Antibody Fv design against a PF14359 domain protein from Treponema socranskii

An arginine on a strand of the target lies at the centre of this site, met in the starting antibody by two aspartates, a tyrosine and a methionine. The target is a PF14359 domain protein from Treponema socranskii, possibly one domain of a longer chain. Every structure and every change in binding described here comes from computation, and none has been confirmed by measurement.

Target sequence: MKLYISGPITGIENYEKNFLAAERALRLRGYIVVNPCKIRHHGTTWEDYMKKDIAALLACDGVATLPNWTNSRGANLEIRIAQALGMPVKRFTRWINETH

Starting Fv: VH: DVQLQESGPSLVKPSQTLSLTCSVTGDSIDMNDWSWIRKFPGNRLEYMGYVMYPGGAFYNPSLKSRISITRDTSKNQYYLDLNSVTTEDTATYYCANDDLDYWGQGTLVTVSA VL: DIVLTQSPATLSVTPGNSVSLSCRASQSVSNSLHWYQQKSHESPRLLIKAASTRLSGIPSRFSGSGSGTDFTLSINSVETEDFGMYFCQQDFSVLDTFGGGTKLEIK

Numbering runs sequentially along each chain, with H: marking the antibody's heavy chain, L: its light chain, and no prefix the target. The central arginine is R91. It forms salt bridges with H:D33 and H:D98, while the nearby helical R94 pairs with H:D98 and L:D96, and K90 with L:D91. CDR-H2 lies along the target loop from P67 to T70, and CDR-L3 covers the stretch from G86 to V89. Each variant is made from the current lead, initially the starting Fv, and compared with it.

Variant 1. H:M52I changes a CDR-H2 methionine that rests against P67, R91 and F92. With this mutation, predicted binding weakens. The isoleucine keeps only the contact with P67. Shorter and branched close to the backbone, it probably gives up the methionine's reach without offering any new interaction in return. The starting Fv remains the lead.

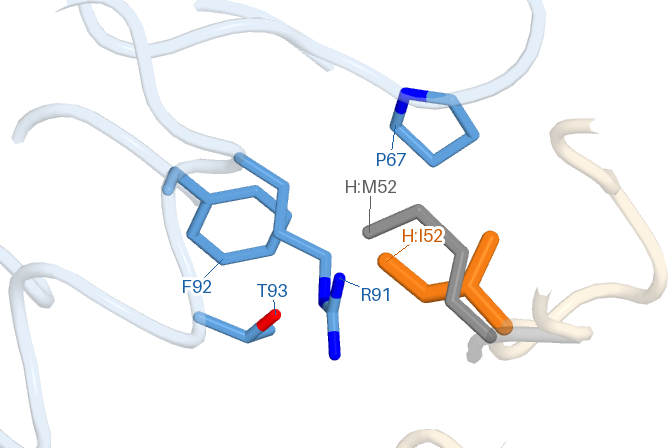
H:M52I with the old side chain in gray, the new one in orange, and target residues P67, R91, F92 and T93 in blue. Dashes in these pictures mark polar contacts in a single prediction; the discussion ignores those that don't recur across predictions.

Variant 2. H:G56L adds a side chain to a CDR-H2 glycine that only grazes P67 and N68. In the model, the leucine appears strongly unfavorable to binding, and the mutation is dropped. No reliable bound structure emerges, so there are no new contacts to inspect. The loop may need a backbone shape that glycine adopts easily, or there may be no room for leucine so near the target.

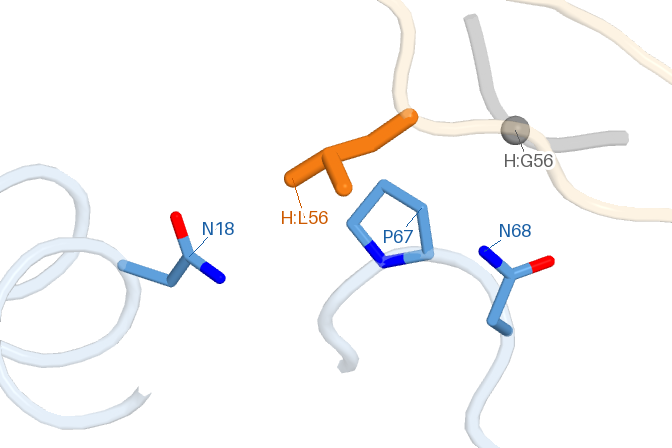
H:G56L beside target residues N18, P67 and N68.

Variant 3. L:F92L replaces a CDR-L3 phenylalanine that lies across G86, M87 and P88 and shares a backbone hydrogen bond with V89. I'd call it a loser for predicted binding, by a wide margin. Leucine retains the V89 bond but covers only P88. Elsewhere, L:S93 takes over from L:V94 in packing against Q83, and H:P54 loses P67. A flat ring seems to cover this stretch of loop in a way that a branched aliphatic group cannot, so phenylalanine stays.

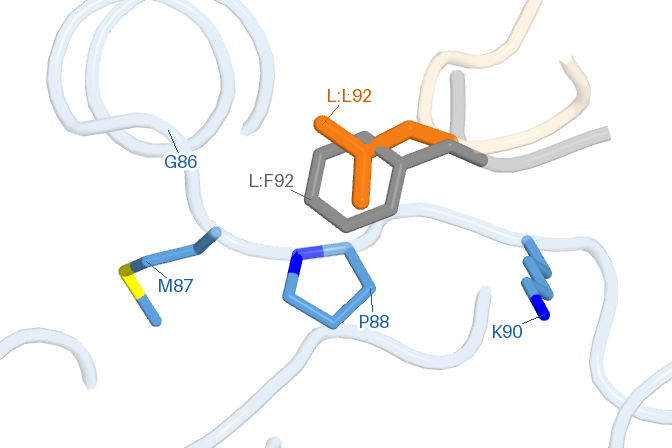
L:F92L with target residues G86, M87, P88 and K90.

Variant 4. H:Y50W enlarges the CDR-H2 tyrosine that sits against R91. Owing to this mutation, the modelled complex weakens sharply, and the lead is unchanged. Tryptophan touches both R91 and W69, and CDR-H3 rearranges its contacts: H:D98 trades a hydrogen bond to N97 for one to T93, while H:D99 engages N97. The backbone bond from H:A57 to N68 disappears. These gains and losses do not readily explain so large a drop, though the bulkier ring may force a poorer fit.

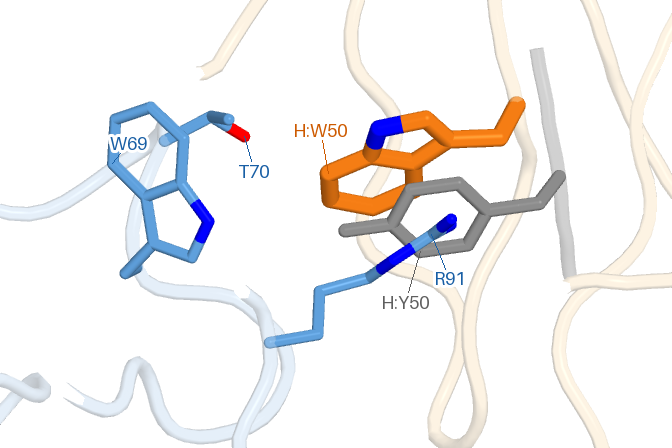
H:Y50W with target residues W69, T70 and R91.

Variant 5. H:M52D puts a short, acidic side chain in place of the methionine touching P67, R91 and F92. The prediction is a much better binder, and this variant becomes the current lead. Aspartate keeps only P67 of those contacts, but adds a hydrogen bond to the backbone of N68. Around it, H:Y50 gains a hydrogen bond to W69, H:Y53 settles against P67, and the backbone bond of H:A57 moves from N68 to T70. The bonds from H:D33 to T93 and from H:D98 to N97 are lost.

Isoleucine gave up the same packing and fared worse, so the benefit probably comes from the new polar anchor and the reseating of CDR-H2 along the target loop. Despite its charge, the aspartate forms no salt bridge with R91.

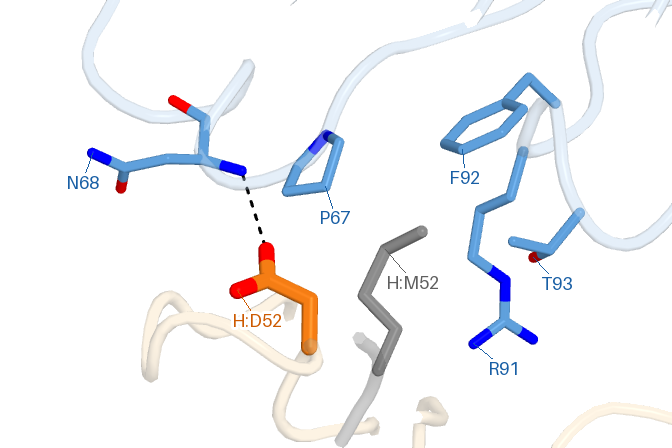
H:M52D with target residues P67, N68, R91, F92 and T93.

Variant 6. L:F92L returns, now alongside H:D52, again replacing the ring that spans G86, M87 and P88. With the leucine, predicted binding falls steeply, and the variant is set aside. As before, only the P88 contact and the backbone bond to V89 survive. This time no losses appear elsewhere, which points more directly to the uncovered G86 and M87 as the cause.

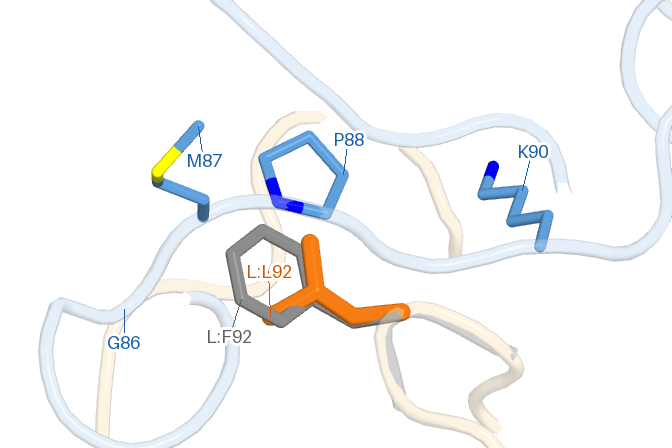
L:F92L, in the H:D52 background, with target residues G86, M87, P88 and K90.

Variant 7. H:D30A removes a CDR-H1 carboxylate that has no lasting contact with the target. The mutation seems inconsequential for computed binding, and the lead keeps its aspartate. Alanine makes no steady contact either. Although the site is rich in basic residues, this acid is probably too distant to contribute much.

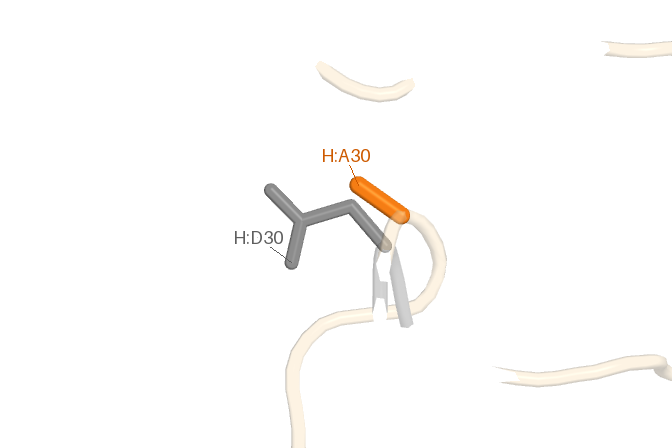
H:D30A, with no target residue near enough to be drawn.

Variant 8. H:D52P replaces the aspartate that touches P67 and bonds to the N68 backbone. I'd call proline a step down in predicted binding, and it is not kept. It still meets P67 but has no side-chain group able to form the hydrogen bond. H:Y53 also loses P67, and L:V94 no longer packs against Q83. The result supports the idea that the polar anchor matters, although proline's constraint on the backbone may add to the cost.

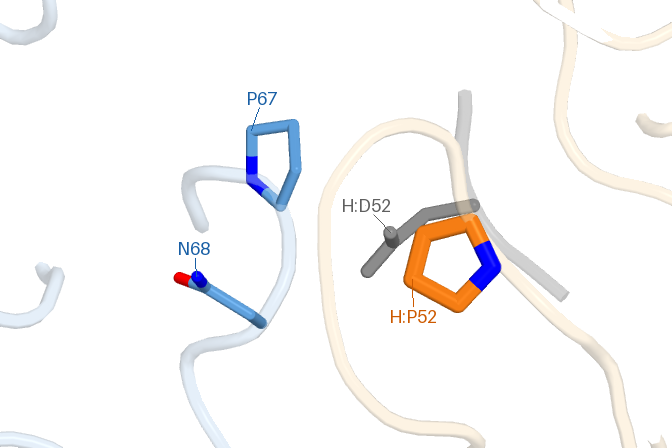
H:D52P with target residues P67 and N68.

Variant 9. L:F92Y adds a hydroxyl to the ring lying over G86, M87 and P88. The modelled complex stays about as strong as before, so the lead retains phenylalanine. Tyrosine preserves all three contacts and the V89 backbone bond, and adds a hydrogen bond to the backbone of G86. That bond may only repay the cost of taking the hydroxyl out of water. Taken with the leucine variants, this suggests that the aromatic ring is what counts.

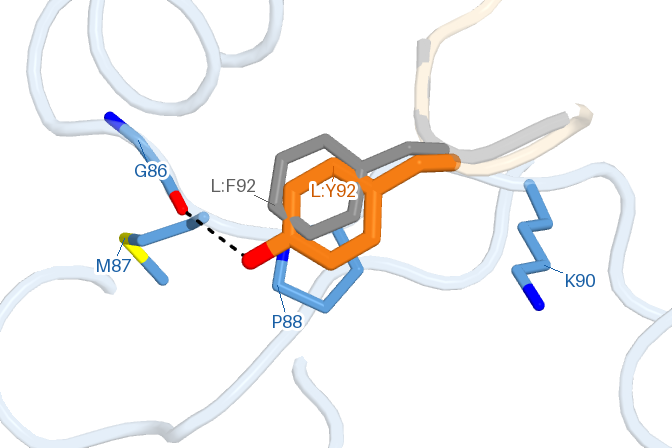
L:F92Y with target residues G86, M87, P88 and K90.

Variant 10. H:Y50K substitutes lysine for the tyrosine that, in the current lead, both packs against R91 and hydrogen-bonds to W69. The expected result is a far worse binder, and tyrosine is retained. The model finds no convincing way to dock this variant. A likely reason is that lysine removes the ring while bringing a positive charge close to R91.

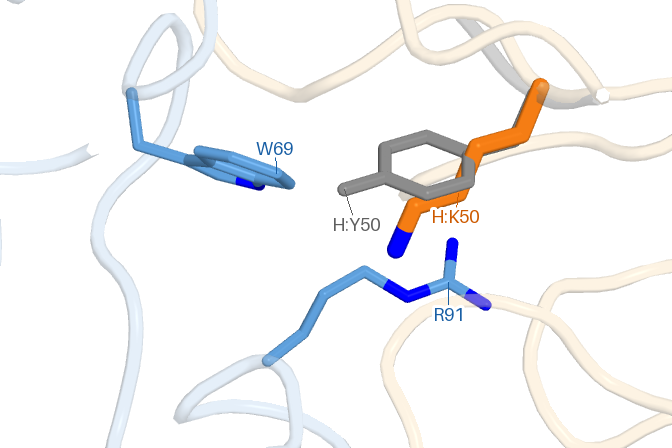
H:Y50K laid onto the current lead's pose, with target residues W69 and R91.

Variant 11. H:Y50S cuts the same tyrosine, with its contacts to R91 and W69, down to a small hydroxyl-bearing residue. With serine, predicted binding drops heavily, and the lead stands. Serine hardly reaches R91 and makes no bond to W69. H:D33 also stops packing against R91, H:Y53 leaves P67, and H:D98 loses a hydrogen bond to T93. A hydroxyl is apparently of little use without the ring that positions it and supports its neighbours.

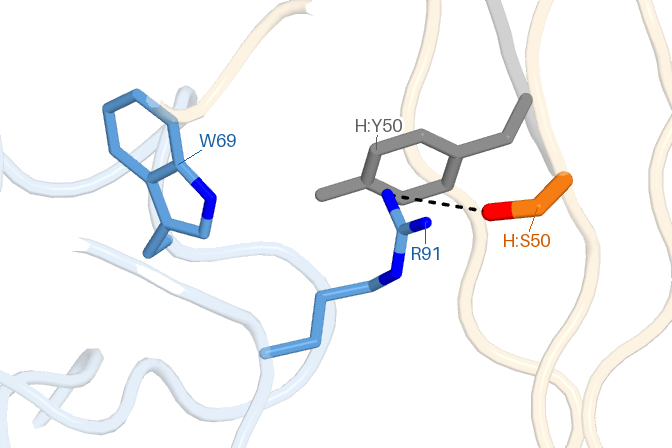
H:Y50S with target residues W69 and R91.

Variant 12. H:D33K reverses the charge of the CDR-H1 aspartate that rests against R91 and forms a salt bridge with it. Computationally, the reversal looks highly unfavorable to binding, and it is discarded. No dependable pose is obtained. Replacing an ion pair with two adjacent positive charges is the natural explanation, though this variant cannot separate the lost attraction from added repulsion or bulk.

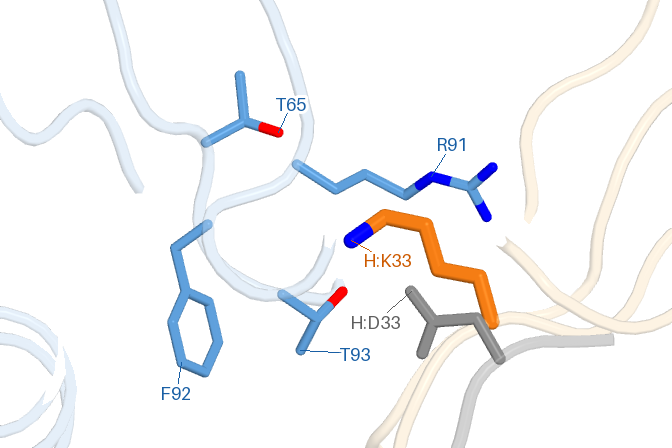
H:D33K laid onto the current lead's pose, with target residues T65, R91, F92 and T93.

Variant 13. H:Y50F removes just the hydroxyl from the tyrosine that contacts R91 and bonds to W69. I'd count it a loss for predicted binding, though a smaller one than with lysine or serine, and it is not carried forward. Phenylalanine still lies against R91 but cannot make the W69 bond, and H:D98 replaces H:D33 in packing against the arginine. Both ring and hydroxyl therefore seem to contribute, while the tryptophan variant suggests a limit on size.

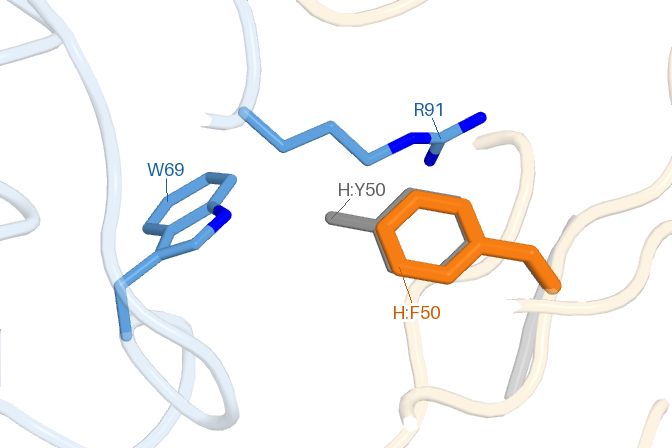
H:Y50F with target residues W69 and R91.

Variant 14. L:D96V puts a hydrophobic residue in place of the CDR-L3 aspartate paired with R94. Owing to this change, the computed complex weakens greatly, and the aspartate stays. Valine makes no lasting target contact, and H:D98 also loses its salt bridge to R94. L:K49 gives up a hydrogen bond to the N97 backbone, and L:D91 no longer packs against K90. Leaving R94 without either acidic partner probably accounts for much of the penalty.

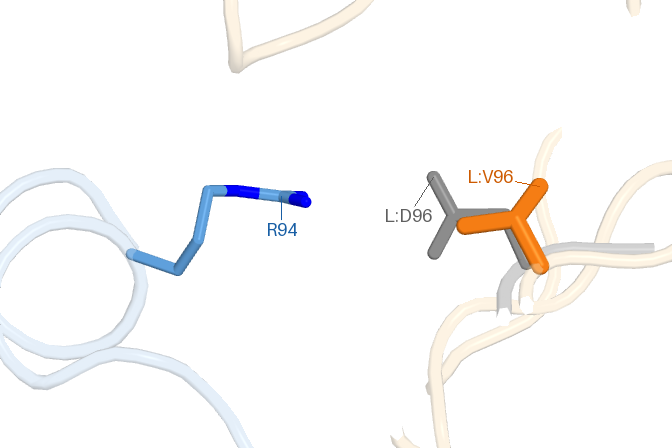
L:D96V with target residue R94.

Variant 15. H:D98E lengthens the CDR-H3 aspartate that forms salt bridges with R91 and R94, hydrogen-bonds to T93, and binds R94 through its own backbone. The prediction is a neutral change, so the lead is unaltered. Glutamate loses both salt bridges but keeps the hydrogen bonds, packs against T93 and R94, and adds a bond to the R94 backbone. The L:K49 bond to N97 and the L:D91 packing on K90 go too. The new contacts may offset these losses, with H:D33 and L:D96 still supplying an acid for each arginine.

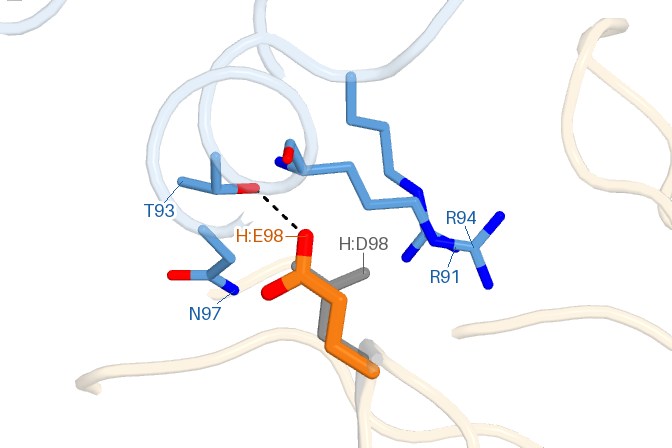
H:D98E with target residues R91, T93, R94 and N97.

Variant 16. H:A57T changes a CDR-H2 alanine whose backbone hydrogen-bonds to T70. With threonine, predicted binding improves, and this variant becomes the lead. The backbone bond persists and the side chain adds no target contact, so the contacts do not explain the gain. Threonine favours extended backbone shapes and may help hold this segment in its bound conformation.

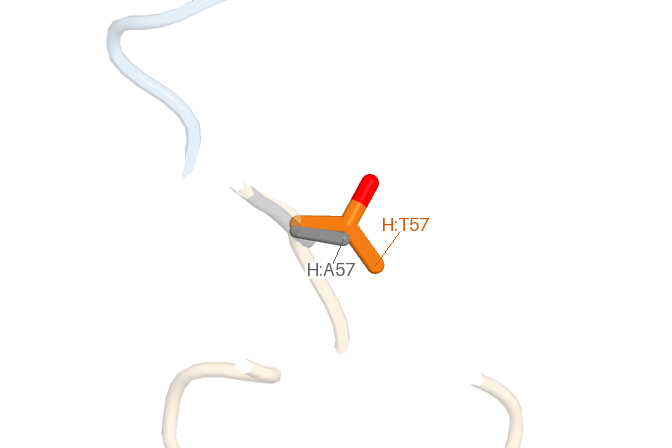
H:A57T, with no target residue near enough to be drawn.

The best design overall carries H:M52D and H:A57T. It is predicted to bind far better than the starting Fv, with a confidently modelled interface.

Final Fv: VH: DVQLQESGPSLVKPSQTLSLTCSVTGDSIDMNDWSWIRKFPGNRLEYMGYVDYPGGTFYNPSLKSRISITRDTSKNQYYLDLNSVTTEDTATYYCANDDLDYWGQGTLVTVSA VL: DIVLTQSPATLSVTPGNSVSLSCRASQSVSNSLHWYQQKSHESPRLLIKAASTRLSGIPSRFSGSGSGTDFTLSINSVETEDFGMYFCQQDFSVLDTFGGGTKLEIK

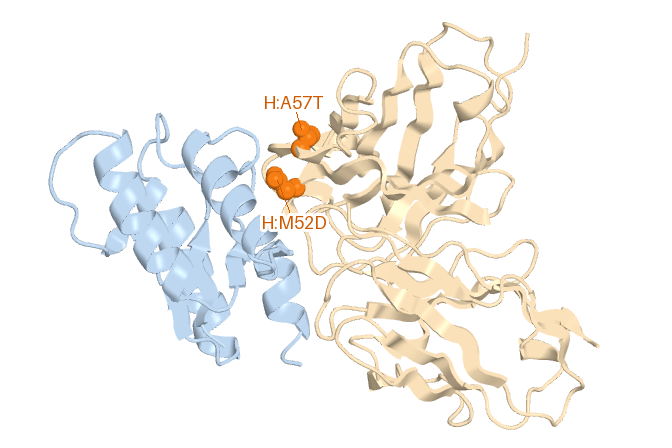
The whole final complex, with the target in pale blue, the binder in pale orange, and the side chains that differ from the start as orange spheres.

The predictions favor a binder that meets the target's two arginines with acids, H:D33 for R91 and L:D96 for R94. H:D98 also pairs with both but tolerates glutamate, and the more distant H:D30 can become alanine with little effect. Two aromatic positions help carry the interface: tyrosine at H:50, with its ring on R91 and its hydroxyl toward W69, and phenylalanine or tyrosine at L:92, covering G86 to P88. Along the P67 to T70 loop, the models prefer aspartate at H:52 to bond with the N68 backbone, glycine at H:56 and threonine at H:57.

The changes they disfavor are a positive charge beside R91, a hydrophobic replacement for L:D96, and leucine at H:56 or L:92. They also argue against nonpolar residues at H:52, and against enlarging or trimming the tyrosine at H:50.